# A nanobody against a Paenibacillus glyoxalase-family protein

The target is a glyoxalase/fosfomycin resistance/dioxygenase domain-containing protein from Paenibacillus. All structures and affinity changes here are computed, and none is confirmed by experiment.

Target: MSQETKSILEKNIQFVFVPVKNMGRAVKFYSDILGLDLKPEPYGSLYNMDMNSPNIVLDSNLEEGFEPCKHPLFSFKANNLDDARALVIHAGGHARDIVSFGDISFFVFDDLDGNRIMVVDN

Starting nanobody: QVQLVESGGGLVQAGGSLRLSCVVSGSSFSSNTMGWYRQAPGKQRELVAAIAPWGTTYYVDSVKGRFTISKDNAKKTVYLQMNSLKPEDTADYFCNLVDVYEDNKSVWGQGTQVTVSS

This is the structural model for those sequences.
């Protein structure tokens, strides 16, 4: 039995850095939608959400004039898109309507800093 | 802005094949989910097949194994390859996208007629 060839890069995303203009509100927003407790203040310029890989790090080290990307940065998975959408809205995000093409379903939301995120159920 | 133009419909005998094309003009082709719908006279429009930008496809049960959806990003075109056609497949076929960059604006083509004779 031959040994499996090792990859220099593991097939795993360690961190996704999410650019945020206001750390306090971003920490609150993402902690609420993920059901996570807040870490004690004060917050620095990086906030690790302490998720399983891929992990999210909120990053306020932005140059003046920073503009968020129009493309969705990544997607969350949710078992119930209606509940997820309501949760995002309650936390203060801007969620679009759920789009369905048969069993392909998703919605897109903007966080409080204009980052575009997709939520899928498959 | 975004416009969809279907082509490739026509008259075909049962058991035959057709390939429908949907050409997308304007912005934002590759990042949107696209679908093929059909509508027979007196019936509601039904989703037949869809393809997401991440590669996932959907087919309604009545066409599984016979129809294949695909896309060519260079030509900004979505295809529906229809094999083993049946009289029940007779309908107007429409392509659709929901433009997530334009606040979920739904865009429809004008349709192409497929008629399958016995």
């Amino acid at each position: 039995m031959s040994q499996e060839t090792k990859s220099i890069l593991e097939k795993n995303i360690q961190f996704v850095f999410v650019p945020v203009k206001n750390m306090g509100r971003a920490v609150k927003f993402y902690s609420d939608i993920l059901g996570l407790d807040l870490k004690p203040e004060p917050y620095g310029s990086l906030y690790n959400m302490d998720m399983n890989s891929p992990n999210i790090v909120l990053d306020s080290n932005l140059e003046e004039g920073f503009e968020p990307c129009k493309h969705p940065l990544f997607s969350f998975k949710a078992n119930n898109l209606d509940d997820a959408r309501a949760l995002v809205i309650h936390a203060g995000g801007h969620a679009r309507d759920i789009v369905s093409f048969g069993d392909i379903s998703f919605f897109v939301f903007d966080d409080l800093d204009g980052n575009r995120i997709m939520v899928v159920d498959n | 802005q975004v416009q969809l133009v279907e082509s490739g419909g026509g008259l075909v005998q049962a058991g035959g094949s057709l390939r429908l094309s949907c050409v997308v003009s304007g912005s934002s082709f590759s990042s949107n989910t696209m679908g093929w719908y059909r509508q027979a006279p007196g019936k509601q429009r039904e989703l037949v097949a869809a393809i997401a930008p991440w590669g996932t496809t959907y087919y309604v049960d009545s066409v599984k194994g016979r129809f294949t959806i695909s896309k060519d990003n260079a030509k900004k075109t979505v295809y529906l390859q229809m094999n083993s056609l049946k009289p029940e497949d007779t309908a107007d076929y429409f392509c659709n996208l929901v433009d997530v960059y334009e606040d979920n604006k739904s865009v429809w083509g004008q349709g192409t007629q497929v008629t399958v004779s016995s």

Residues are numbered sequentially along each chain, not by an antibody scheme.

The starting design sits on a hydrophobic patch of the target's strands. Binder Thr33, Leu47, Ala50 and Val98 surround target Phe101. In CDR2, Trp54 covers target Ile104, Phe106, Met118 and Val120, while CDR3 makes polar contacts with the neighboring loops. Each candidate is made from the running best and compared with it.

## The loops around the hydrophobic patch

The first candidate combines Ser31Ala, Asn96Asp and Tyr101Phe. Binder Ser31 grazes target His71, Asn96 grazes target Phe101, and Tyr101 packs against and hydrogen-bonds to target His71. Predicted affinity is about the same, so the starting design stays. Ala31 has no steady contact, Asp96 remains marginal, and the binder's new Phe101 lies against target Arg116, perhaps trading one contact for another.

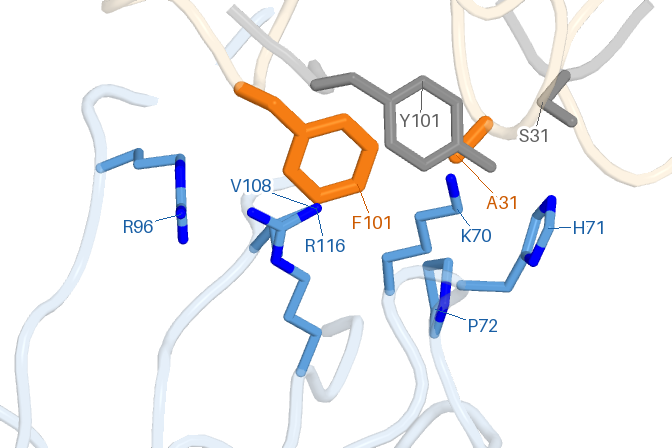
Tyr101Phe and Ser31Ala near target His71 and Arg116, with old side chains gray, new ones orange and target residues blue. In every panel, a dashed line is a polar contact in that particular model; the description keeps to bonds found in a majority of the models.

Next come Tyr58Asp and Tyr101Arg, replacing rings that rest on target Gly102, Asp103 and Ile104 and on target His71, respectively. The pair is expected to reduce affinity, and the model finds no reliable pose. Lost aromatic packing, or an acid near target Asp103, may be responsible.

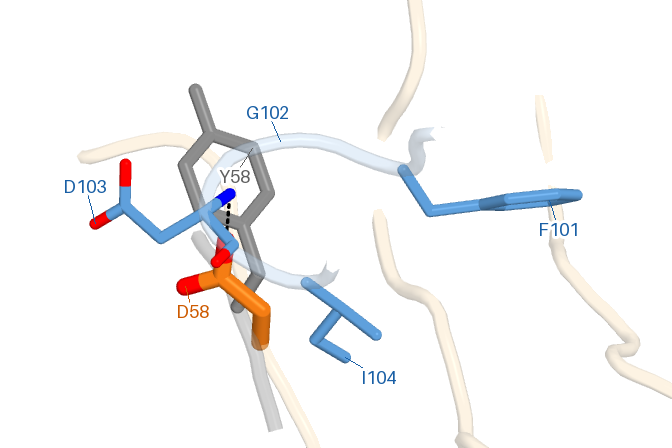
Tyr58Asp beside target Gly102, Asp103 and Ile104.

Met34Trp and Asp103Trp alter a binder methionine that brushes target Phe101 and an aspartate salt-bridged to target Arg96. Predicted affinity is far lower, and the placement is uncertain. Tryptophan cannot keep the salt bridge, and at the usually buried position 34 it may strain the nanobody's core.

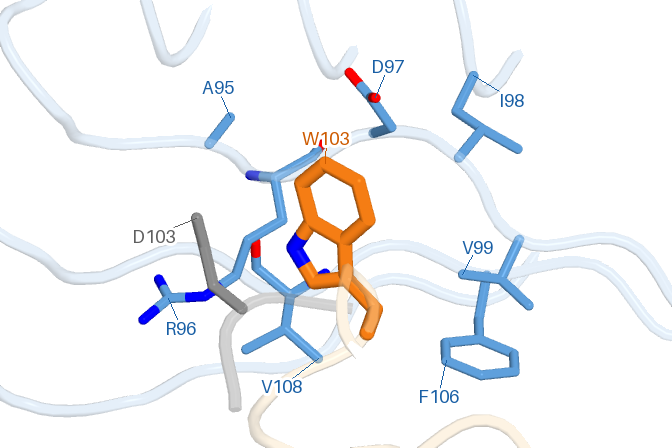
Asp103Trp near target Arg96 and Asp97, with the variant laid onto the earlier design's pose.

Ser31Asn alone changes the residue skimming target His71. Predicted affinity holds roughly level, and the mutation is not kept. Asparagine touches the histidine just as lightly, so one small polar residue seems much like another here.

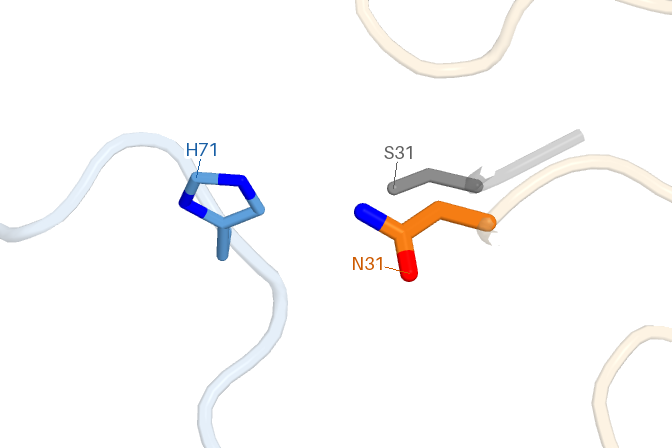
Ser31Asn beside target His71.

Ser31Phe revisits that light contact, together with Thr56Arg, where the threonine packs against target Ile104. This candidate is expected to enhance affinity and becomes the running best. Phe31 reaches target Pro72, while Arg56 forms a salt bridge with target Asp103 and lies along Ile104 and Asn122. Arginine can supply both charge and a nonpolar stem, though either mutation could account for the gain.

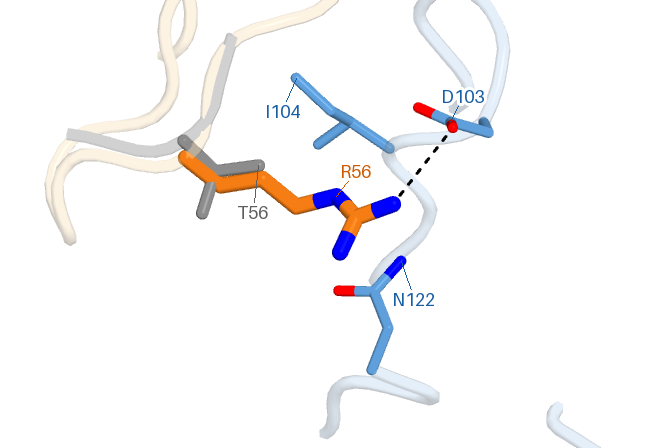
Thr56Arg with target Asp103, Ile104 and Asn122.

## Target Phe101, Phe106 and their surroundings

Thr33Glu replaces one of the binder residues enclosing target Phe101. Predicted affinity is lower. The glutamate keeps that contact and adds target Phe106, but holding a carboxylate between aromatic rings probably costs more in lost hydration than the packing returns.

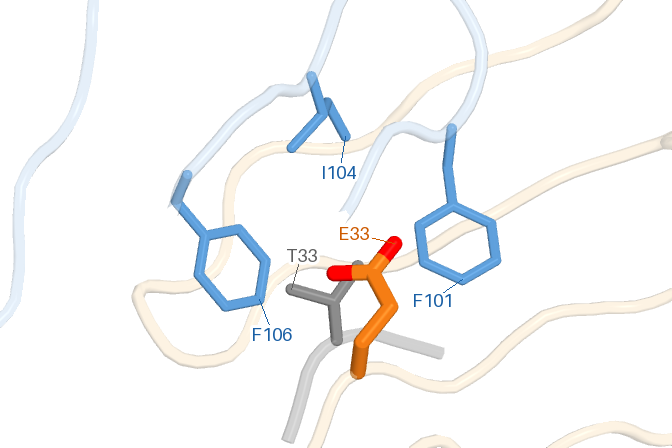
Thr33Glu near target Phe101 and Phe106.

The next candidate carries Phe31Tyr, Val100Pro and Asp103Glu. The old residues meet target Pro72, target Phe106 and Val108, and target Arg96, respectively. Predicted affinity barely moves, and the running best stands. Tyr31 adds a hydrogen bond to target His71 and Pro100 keeps the valine's contacts, but Glu103 loses the salt bridge and approaches the like-charged target Asp97. These effects may cancel.

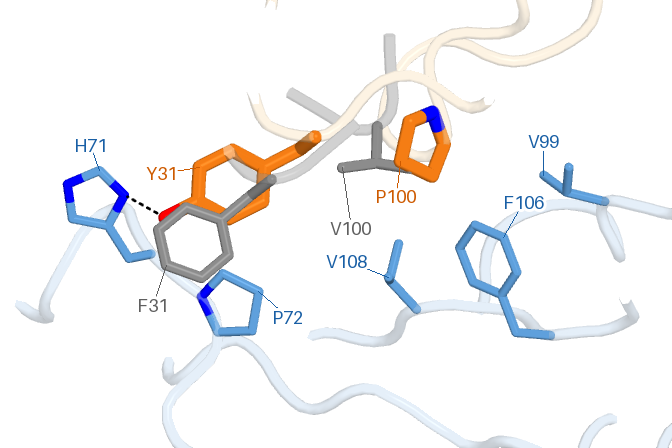
Val100Pro and Phe31Tyr near target His71, Pro72, Phe106 and Val108.

Thr33Leu, Arg56Ser and Lys105Arg change the threonine on target Phe101, the arginine paired with target Asp103, and a lysine with no steady partner. Together they are expected to reduce affinity. Leu33 still meets target Phe101 and Arg105 stays free, but Ser56 only brushes target Ile104, making the missing salt bridge and packing a plausible cause.

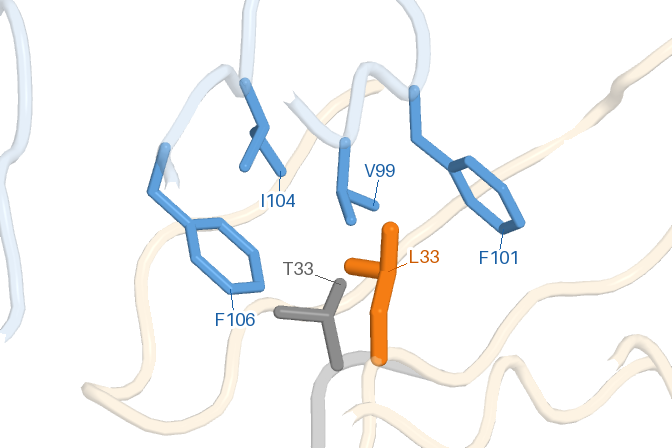
Thr33Leu near target Val99, Phe101 and Phe106.

Phe31Leu, Tyr58Thr and Val100Arg replace the binder's contacts with target Pro72, with Gly102 and Ile104, and with Phe106 and Val108. Predicted affinity falls sharply, and no dependable pose emerges. Removing two rings while bringing a charge onto the hydrophobic patch offers several possible causes.

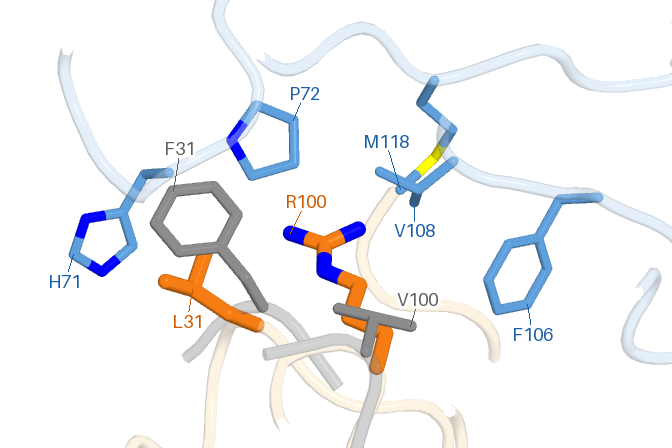
Val100Arg and Phe31Leu near target Pro72, Phe106 and Val108.

Gly35Pro adds a side chain where the binder hardly reaches target Phe101. Predicted affinity is higher, and this becomes the running best. Pro35 packs against that phenylalanine, and binder Pro53 now meets target Phe106 and Met118, although a few contacts elsewhere lapse. The proline probably fills a gap beside the aromatic ring.

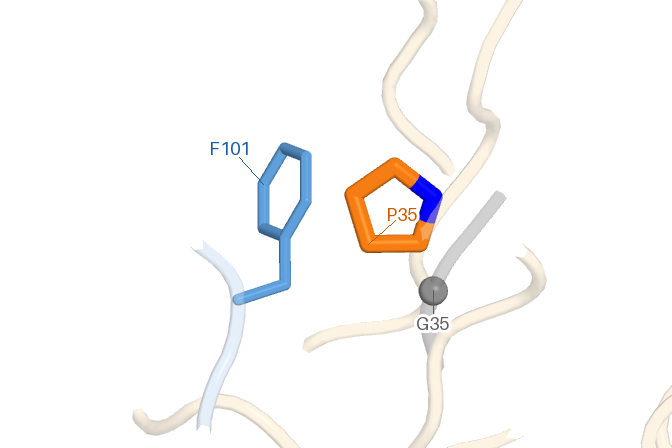
Gly35Pro beside target Phe101.

## CDR1 and the polar margins

Ser30Glu alters another binder residue that skims target His71. The mutation is expected to reduce affinity. Glu30 finds no steady partner, and binder Pro53 loses its packing on target Phe106 and Met118. The local contacts do not explain this distant effect.

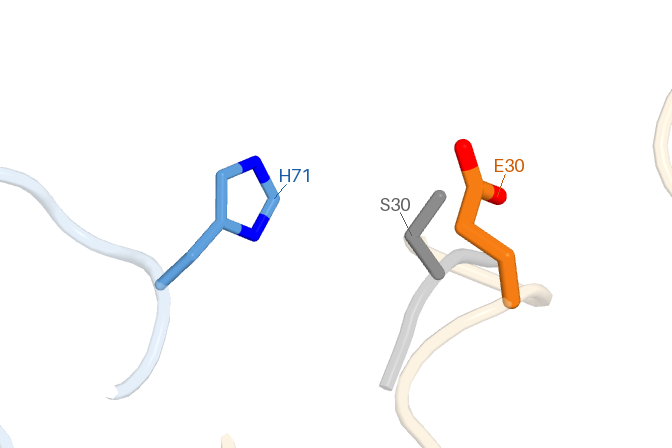
Ser30Glu near target His71.

Phe31Ile, Arg56Ile and Asp103Leu follow. In the running best, Phe31 rests on target Pro72, Arg56 pairs with target Asp103, and binder Asp103 now hydrogen-bonds to target His94. Predicted affinity is much lower. Both isoleucines still pack, but the salt bridge and hydrogen bond disappear, as does the bond from binder Asn104 to the target Asp97 backbone. Nonpolar contact apparently does not replace these polar links.

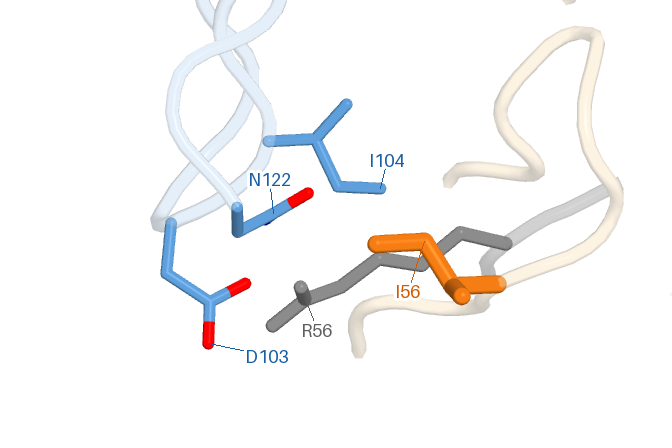
Arg56Ile with target Asp103, Ile104 and Asn122.

## CDR2 and CDR3 across the strands

Pro53Gly, Arg56Glu and Val100His act on the proline over target Phe106 and Met118, the arginine at target Asp103, and the valine on target Phe106. A large loss of affinity is predicted. His100 keeps the valine's packing and its backbone hydrogen bond to target Arg96, but Gly53 has no steady contact and binder Trp54 leaves target Val120. Glu56 cannot pair with target Asp103 and may repel it.

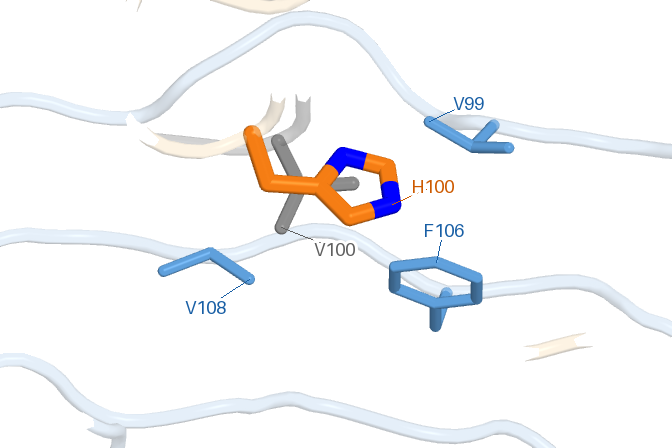
Val100His near target Val99, Phe106 and Val108.

Pro35Gly, Pro53Ser and Arg56Thr remove the side chains on target Phe101, on Phe106 and Met118, and on Asp103 and Ile104. Predicted affinity is lower. All three replacements make only glancing contact, and new packing elsewhere evidently falls short of compensating.

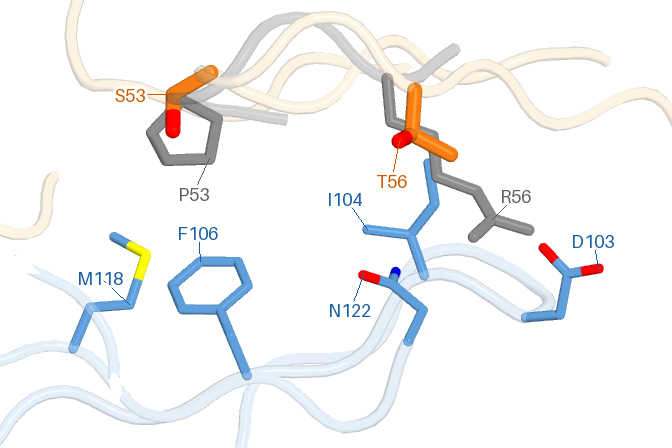
Arg56Thr and Pro53Ser near target Asp103, Ile104, Phe106 and Met118.

Tyr101Lys changes a binder ring that now lies against target Pro72 and Arg116. This is expected to reduce affinity. The lysine touches target Lys70 and His71 and makes a backbone hydrogen bond with Arg116, while binder Pro53 loses its packing. A positive charge probably suits this basic neighborhood less than a ring does.

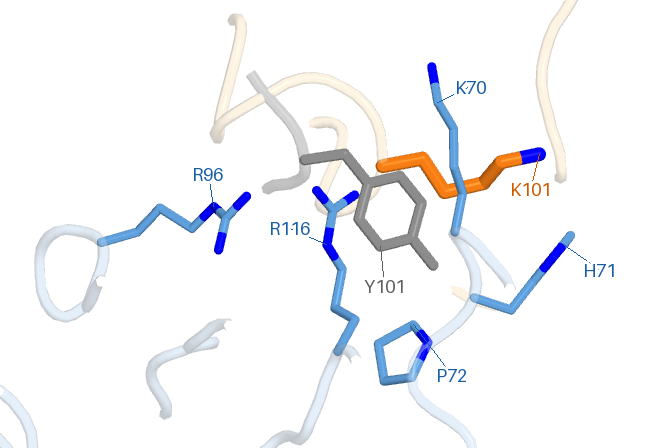
Tyr101Lys among target Lys70, His71, Pro72 and Arg116.

Ser30Asp, Trp54Phe and Arg56Thr change the light touch on target His71, the broad cover over the strands, and the salt bridge to target Asp103. Predicted affinity drops. Asp30 has no stable partner, Phe54 loses target Ile104 while keeping Phe106, Met118 and Val120, and Thr56 retains only Ile104. Any of these losses could contribute.

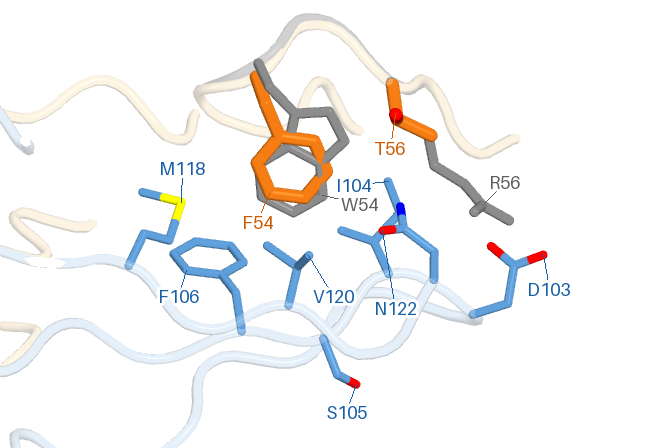
Trp54Phe and Arg56Thr near target Asp103, Ile104, Phe106, Met118 and Val120.

## The surface around target Arg116 and Met118

Phe29Glu, Thr33Pro and Tyr101Phe come together. Binder Phe29 has no steady contact, Thr33 touches target Phe101, and Tyr101 lies on target Pro72 and Arg116. The combination is expected to enhance affinity and becomes the running best.

Glu29 forms a salt bridge with target Arg116, and Pro33 reaches target Phe106 as well as Phe101 without bringing a charge. Binder Phe101 adds target Arg96 and Val108, Phe31 spreads onto target Phe106 and Val108, and Asn104 gains a hydrogen bond to the target Ile98 backbone. Charge pairing and broader packing may both help, but no mutation here is tested alone.

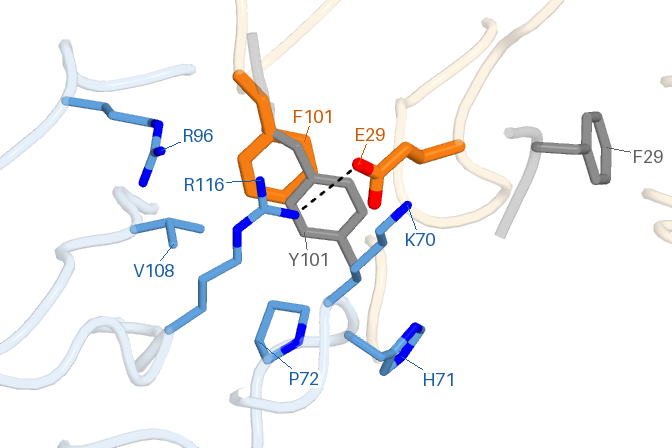
Tyr101Phe and Phe29Glu near target Pro72, Arg96, Val108 and Arg116.

Pro53His replaces the binder proline on target Phe106 and Met118. Predicted affinity is lower. His53 instead packs against and hydrogen-bonds to target His71, and the salt bridge from Glu29 to target Arg116 breaks. The new bond probably cannot repay these losses.

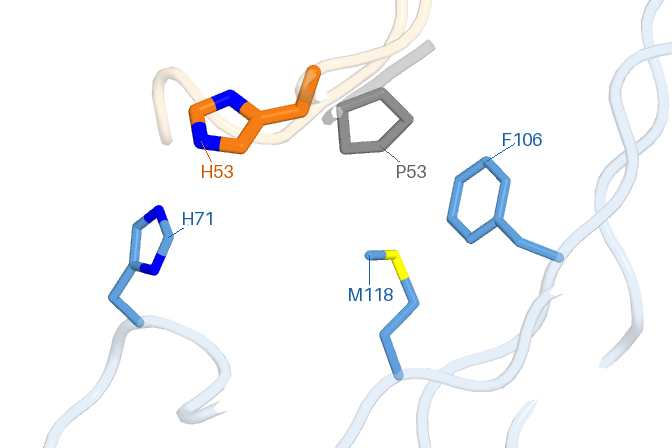
Pro53His with target His71, Phe106 and Met118.

## What the predictions favor

The overall best carries Phe29Glu, Ser31Phe, Thr33Pro, Gly35Pro, Thr56Arg and Tyr101Phe. Its predicted affinity is far higher than the starting design's, and its interface is modelled with confidence.

Final nanobody: QVQLVESGGGLVQAGGSLRLSCVVSGSSESFNPMPWYRQAPGKQRELVAAIAPWGRTYYVDSVKGRFTISKDNAKKTVYLQMNSLKPEDTADYFCNLVDVFEDNKSVWGQGTQVTVSS

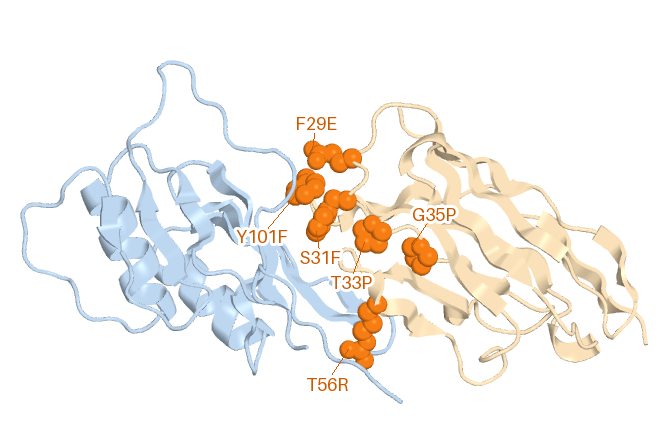
The final complex, with the target pale blue, the binder pale orange and side chains that differ from the start as orange spheres.

The predictions favor compact nonpolar side chains against the hydrophobic center: binder Pro33 and Pro35 at target Phe101, Pro53 on target Phe106 and Met118, and valine or perhaps proline at binder position 100. Among the adopted mutations, only Gly35Pro shows its benefit in isolation. Aromatic rings at binder positions 31, 54, 58 and 101 extend the covered surface.

At the margins, the favored design matches charges, with binder Arg56 against target Asp103 and Glu29 against target Arg116, while binder Asn104 hydrogen-bonds to the target backbone. Every candidate lacking Arg56 after its introduction has lower predicted affinity, though each also carries other mutations.

Single mutations argue against glutamate at binder positions 30 and 33, histidine at 53 and lysine at 101. With less certainty, the combinations argue against shrinking the aromatic contacts or making binder Asp103 hydrophobic. An added contact appears to help only when its chemistry suits the site and the surrounding packing largely survives.